# Designing a minibinder against phosphopantetheine adenylyltransferase

Target, phosphopantetheine adenylyltransferase from Eubacteriales: MTTYVCPGSYDPVTSGHVDIIKRAMAHCDKLIIAVGDNSLKNSFFTLDEKIMFLKKVFKEYDKIEIESFTGLTVDFAEQKNASALVRGLRAVSDFEYEFQMAMLNKKLKPHVETIFMMANPDHSYISSGAVREFLKNNADITGLVPESIRQDMIALSNKKLMKNQE

Starting minibinder, 80 residues: MSEIEQIREEIRFLERALELLDGPYPAAVDNLKGFSEQQLEKLRIGAALADDVHKEALKKAAQKLLDEARAELKEAEAAQ

Predicted starting complex, target first:
């Protein structure tokens, strides 16, 4: 049984994340989408909202499990008996950064590999940070996130931005 | 490679890893074609705001490894 972990903040999930996760499923028996849980309230969407979006996108995929975690990604992967972490590489990715972090993770847990999957060219410029900036400026996010969650995401973002005015 | 040289290499690696973790994600937006300078700046800001999950936990682990390597170096140098 081969298990992969796709860790991330997913704040929010993007079309780039979904593409990588779907392609990674072809190479394993189980894939865990591991949502980082930062209790310090520095994410734009709450943990429950991030998980809700992921569940909507992946409800038809029996291989997919969605879990939150704290601490090191390699510790979570080891706890789940996962053989690899999967990360997407995009046009905005920095090779030195990604290589150094993968080497550090390998030093911490030698049995957990890092697998890089190249982003689809159509998704090369997408990041959760870019989506958050577009949402904050009421810019069109069509194509940046899955269509099934786009309107719900806009509505939640607008609620958050109105609250912050207070 | 000697033991001392191996420890120094590990220290350099950990120092570089911590330097990268302390700053924003160093996005490679300058190689993108077909974008205006304003669009590139927005992509830089968005990419810099993208967090690697549990970056703080990784910093802590790297700092601990660095502290251990520095102590090991001090002992190895004192034994010369």

The site centered on the target helix running from about S93 to L108. The binder's first helix laid F13, L20 and L21 along it, and the following loop reached target V92, Y97 and Y125. The second helix ended near target R132 and E133, while the third lay against target G71, L72, L104 and L108. The structures were computed, and every binding effect below is a prediction drawn from them, not a measurement.

## The central target helix and the loop at G71

The first variant combined A17T and A57W. Binder A17 had only grazed target M101, and A57 had rested on target G71 and L72. Here the pair raised predicted binding, and both replacements were kept. T17 now packed against M101, while W57 covered the same loop as the alanine, although binder H54 lost its hydrogen bond to the G71 backbone. Either larger side chain may have helped by burying more surface.

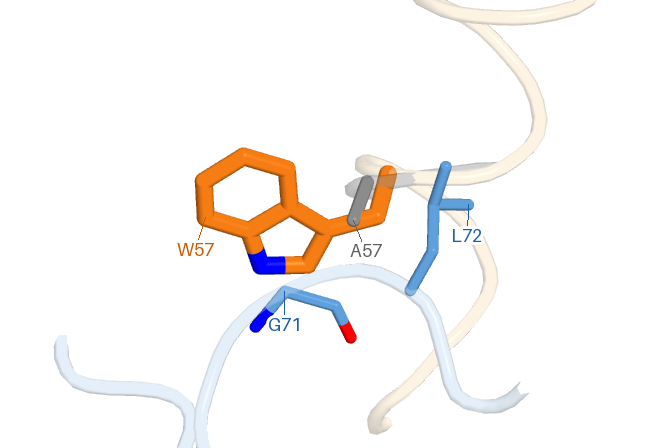
A57W beside target G71 and L72, with the old side chain in gray, the new one in orange and target residues in blue. Each close-up shows one of several predicted models, with close polar atoms joined by dashes; the text follows the consensus of the predictions, so the two can differ.

Next came L20F and A28V. Binder L20 had nestled among target E96, Y97 and Q100, and A28 had shared a backbone hydrogen bond with target V92. Modeled affinity following these replacements turned out far lower, and they were dropped. The binder could not be placed reliably, so there were no new contacts to read. A rigid ring may have crowded the target helix, or the branched valine may have distorted the binder loop.

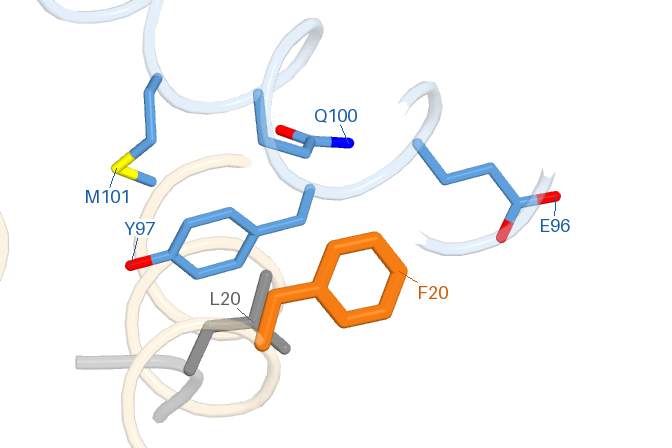
L20F with target E96, Y97, Q100 and M101.

A50D and H54Q changed a loop alanine with no stable partner and a third-helix histidine that leaned on target T73. They made predicted binding stronger and were carried forward. D50 hydrogen-bonded to the backbone of target S128 and G129 and formed a salt bridge with R132. Q54 bonded to the backbone of target G71 and T73 and lay against L72 and T73. A carboxylate suits the exposed amides at the start of a helix, and glutamine can both donate and accept hydrogen bonds, so either could have contributed.

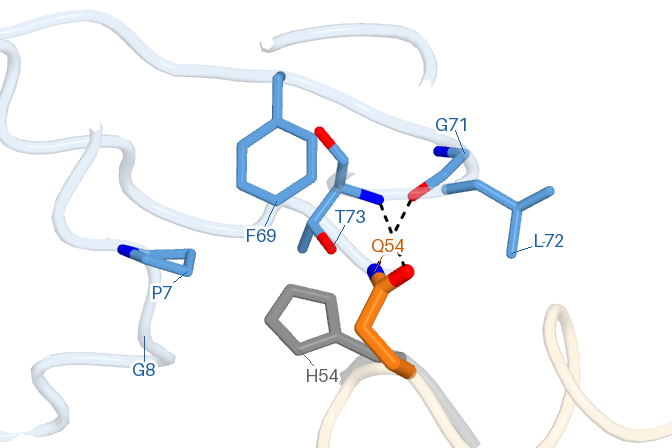
H54Q with target P7, G8, F69, G71, L72 and T73.

The next variant carried L20V and I45V. Binder L20 had contacted target Y97 and Q100, whereas I45, in the second helix, had no lasting contact. This binder was expected to bind less avidly than the best design so far and was set aside. V20 kept both neighbors and V45 met target E133, but binder T17 shifted its packing from target M101 to Q100. Valine is shorter than leucine and less comfortable in a helix, so it may have filled the same site less well.

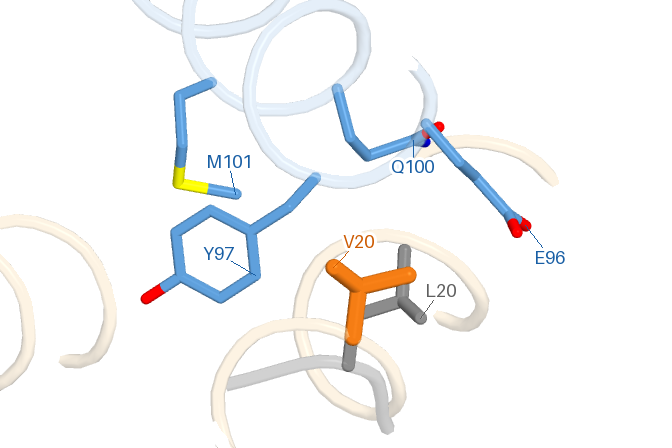
L20V with target E96, Y97, Q100 and M101.

L32D and W57D put acids where a loop leucine had touched target A91 and the tryptophan had covered target G71 and L72. With them, the binder likely ranked alongside the best design so far, which stayed in place. D32 had no consistent partner, but D57 still lay on the target loop. Elsewhere, binder Y25 and P26 gained hydrogen bonds to target R87 and R90, while binder Q54 lost its bond to target G71. Gains and losses may have canceled, and the large ring at 57 seemed dispensable.

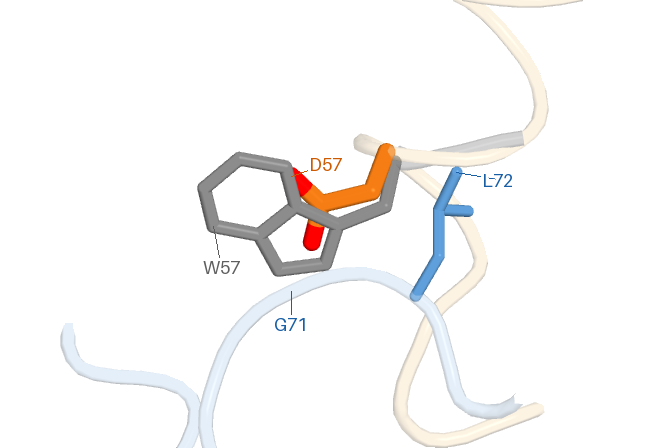
W57D beside target G71 and L72.

## The second binder helix and target G129 to E133

R16T, T17M and G46R arrived together. Binder R16 had formed a salt bridge with target E96, T17 had hydrogen-bonded to target Q100 while touching M101, and G46 had just brushed target G129. Here the replacements lowered predicted binding sharply, and none was kept. No dependable arrangement of the complex emerged. The missing salt bridge, a longer side chain at 17 and an arginine where glycine had approached the target were all plausible causes.

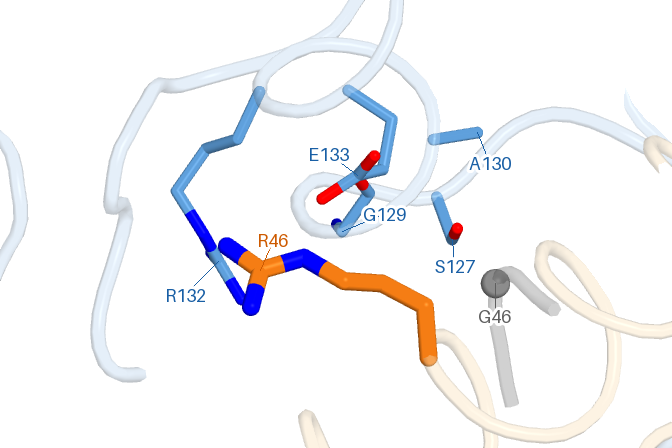
G46R, laid onto the earlier design's pose, with target S127, G129, A130, R132 and E133.

L49N and D50A altered the end of the second helix and the loop beyond. Binder L49 had skimmed target R132, while D50 had paired with that arginine and the S128 and G129 backbone. Computed affinity turned out essentially unchanged, and the variant was not adopted. A50 made no persistent contact, and N49 formed a backbone hydrogen bond with R132. Unless that bond compensated, D50 mattered less than its contacts suggested, which pointed tentatively to Q54 as the source of their earlier joint gain.

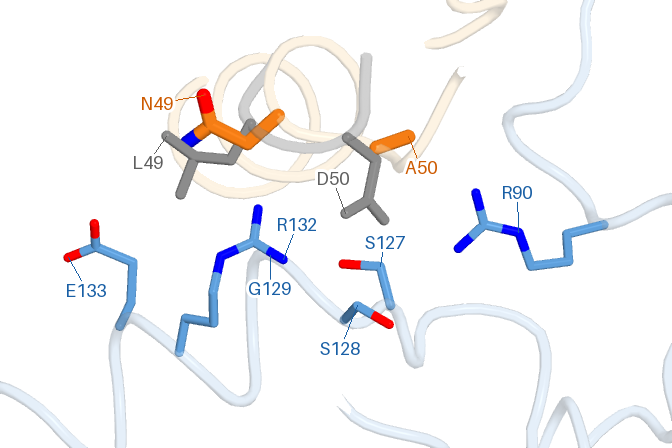
D50A and L49N with target R90, S127, S128, G129, R132 and E133.

L40K, K42E and L49K all fell in the second helix. Of the old residues, only L49 reached the target with any regularity, lightly, at R132. The three made modeled binding stronger and were retained. K40 and E42 found no fixed partners, and K49 only skirted target K41, R132 and E133. Farther off, binder V53 gained packing with target G8 and S9, and binder L58 with target M101. The local contacts did not explain the gain, though the binder may have seated itself a little differently.

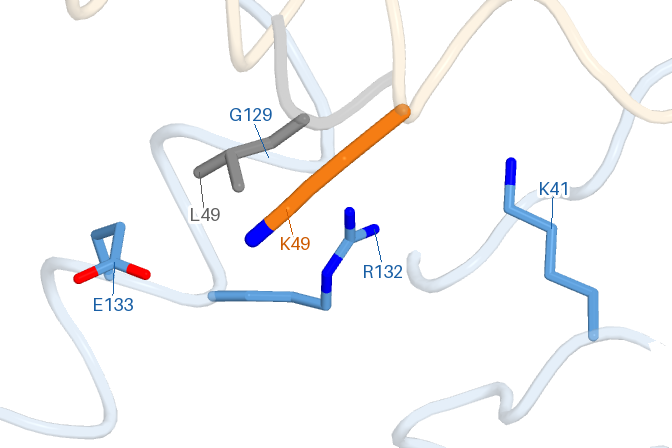
L49K with target K41, G129, R132 and E133.

## The third binder helix and target L72

K55R and W57L replaced a lysine that had no settled contact and the tryptophan over target G71 and L72. The resulting binder was predicted to bind about as avidly as the best design so far, so it was not taken forward. R55 hydrogen-bonded to target Y97, L57 kept the loop contacts, and binder D51 gained a salt bridge with target R87. However, binder T17, L20 and L21 each lost some packing on the central target helix, perhaps offsetting those additions.

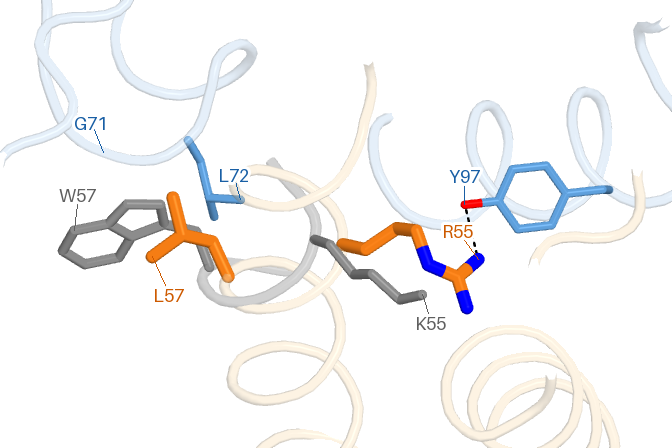
W57L and K55R with target G71, L72 and Y97.

I45K and W57A changed an isoleucine that did not regularly meet the target and, again, the tryptophan on target G71 and L72. With this pair, the binder likely ranked below the best design so far, and neither was kept. A57 still touched the loop, and K45 only just reached target E133. Binder D50 gained a salt bridge with target R132, but binder K49 came close to target K136. That repulsion, or the smaller surface of alanine, could have accounted for the loss.

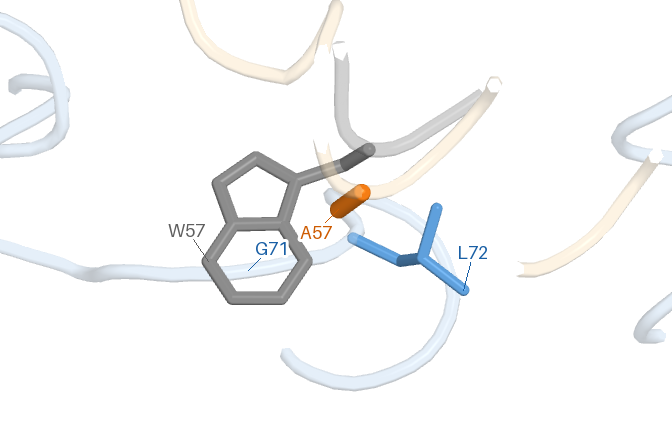
W57A beside target G71 and L72.

R16K, L58P and A79K followed. Binder R16 had paired with target E96, L58 had sat among target L72, M101 and L104, and A79 had been clear of the interface. Here predicted binding fell steeply, and the variant was discarded. K16 preserved the salt bridge and K79 remained free, but P58 made only glancing contact with L72 and L104. Binder T17, Y25 and P26 also lost contacts. Proline was the likeliest cause, since it both disrupts a helix and withdraws leucine's bulk from a hydrophobic patch.

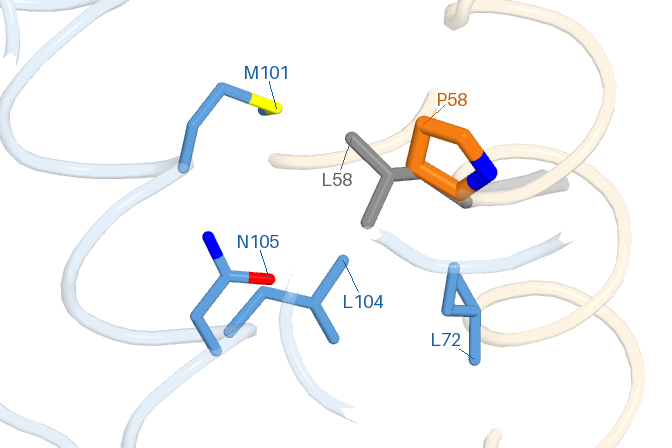
L58P with target L72, M101, L104 and N105.

## Target E96 to M101 and the G71 backbone

T17L and L20Y changed adjacent turns of the first helix. Binder T17 had hydrogen-bonded to target Q100 and packed against Q100 and M101, while L20 had touched target E96, Y97 and Q100. Predicted affinity turned out much lower, and both were rejected. As with the variants containing L20F or T17M, the model found no convincing placement. This face probably had little room for larger side chains, although none of these replacements was tested alone.

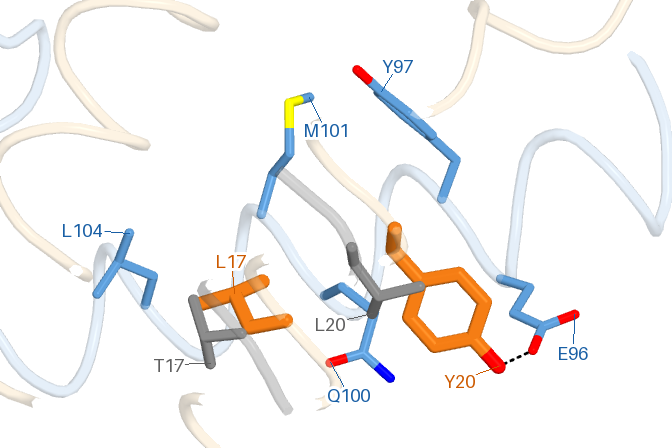
L20Y and T17L with target E96, Y97, Q100, M101 and L104.

Another variant joined D22E, K55R and W57S. Binder D22 and K55 had no sustained contacts, and W57 still lay over target G71 and L72. These replacements made computed binding stronger, and all were carried forward. S57 stayed against both residues and added a hydrogen bond to the G71 backbone, while E22 and R55 did not engage the target. Binder A28 gained contact with target R90, and binder L58 lost target L72. A short hydroxyl suits an exposed backbone, making serine an attractive but unproven explanation.

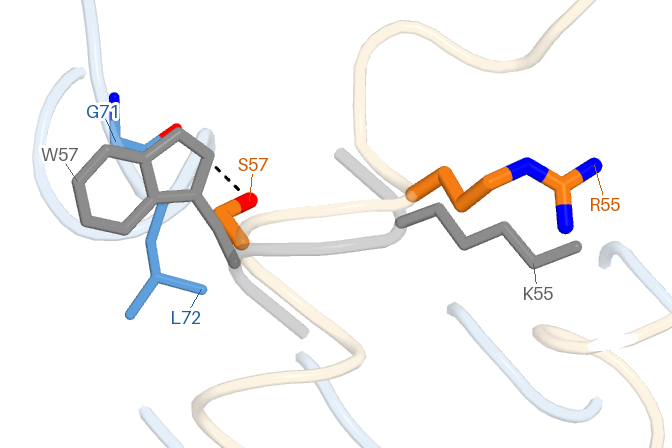
W57S and K55R with target G71 and L72.

R16D and L20V returned to the first helix. Binder R16 had bridged to target E96 and leaned on Q100, and L20 had contacted target E96, Y97, Q100 and M101. This binder was expected to bind far less avidly than the best design so far and was dropped. D16 scarcely reached Q100, V20 retained only Y97 and Q100, and binder F13 and T17 lost contacts too. An acid facing E96 probably turned attraction into repulsion, compounding the shorter reach of valine.

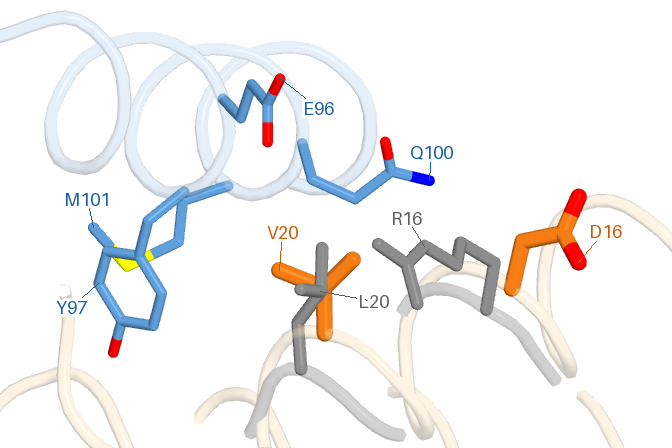
L20V and R16D with target E96, Y97, Q100 and M101.

N31H, A48Q and S57L changed two residues without stable contacts, along with the serine bonded to the target G71 backbone. With them, the binder likely ranked far below the best design so far, and none was retained. H31 and Q48 stayed unengaged, while L57 touched target G71 and L72 without the hydrogen bond. Binder T17 and L20 also lost their packing on target M101, so the disturbance may have spread across the interface.

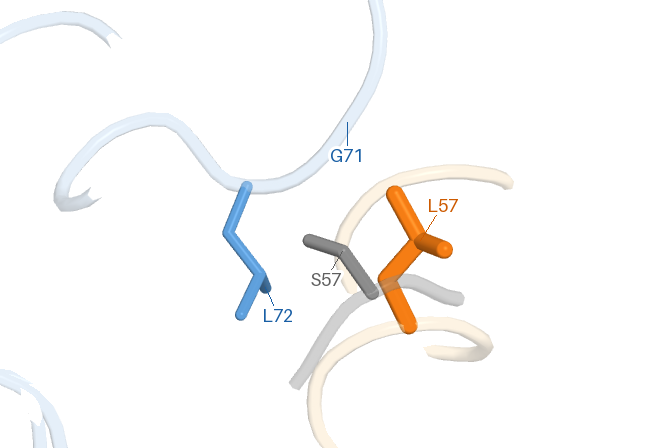
S57L beside target G71 and L72.

A48Q and S57L were also tried without N31H, replacing the same free alanine and hydrogen-bonded serine. Here the pair lowered modeled binding greatly and was not kept, showing that the drop did not require H31. L57 again lacked the bond to target G71, and binder L20, A27 and A28 lost contacts. Losing the hydroxyl was a reasonable explanation, but leucine had earlier matched tryptophan when paired with K55R, so A48Q or the changed background may have contributed.

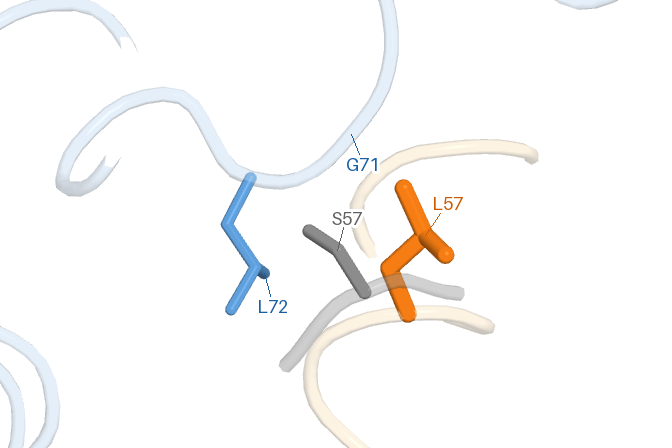
S57L, from the variant with A48Q, beside target G71 and L72.

## The whole interface

The best design overall was the one that added D22E, K55R and W57S. It differed from the start by A17T, D22E, L40K, K42E, L49K, A50D, H54Q, K55R and A57S, and was predicted to bind far better, with a confidently modeled interface.

Final sequence: MSEIEQIREEIRFLERTLELLEGPYPAAVDNLKGFSEQQKEELRIGAAKDDDVQRESLKKAAQKLLDEARAELKEAEAAQ

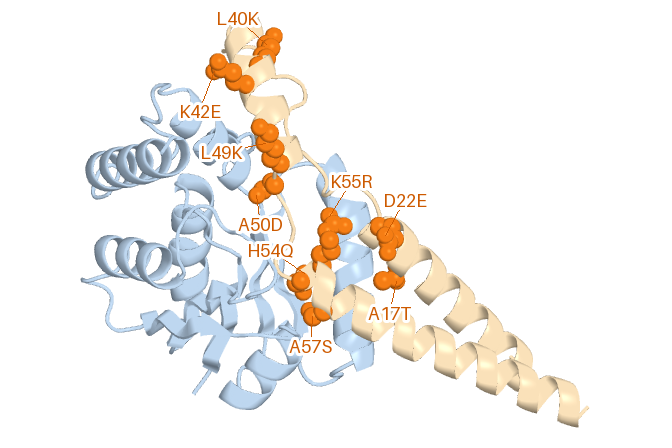
The final complex, with the target in pale blue, the binder in pale orange and side chains that differ from the start as orange spheres.

The predictions favored a close fit along the central target helix: a small residue such as threonine at binder position 17, leucine at 20, a positive charge at 16 facing target E96, and leucine at 58 against target M101 and L104. Binder E10, F13, L21 and Y25 also held this helix, though they were never varied.

Around target G71 to T73, the favored design used neutral hydrogen-bonding side chains, with binder Q54 finally bonding to target T73 and N105, and binder S57 to the G71 backbone. Binder K49 and D52 ended up in salt bridges with target E133 and R87, while the acid at binder position 50 appeared replaceable. The predictions argued against bulkier residues at binder positions 17 and 20, valine at 20, an acid at 16, proline at 58 and exchanging S57 for leucine, with the caution that each was seen only alongside other replacements.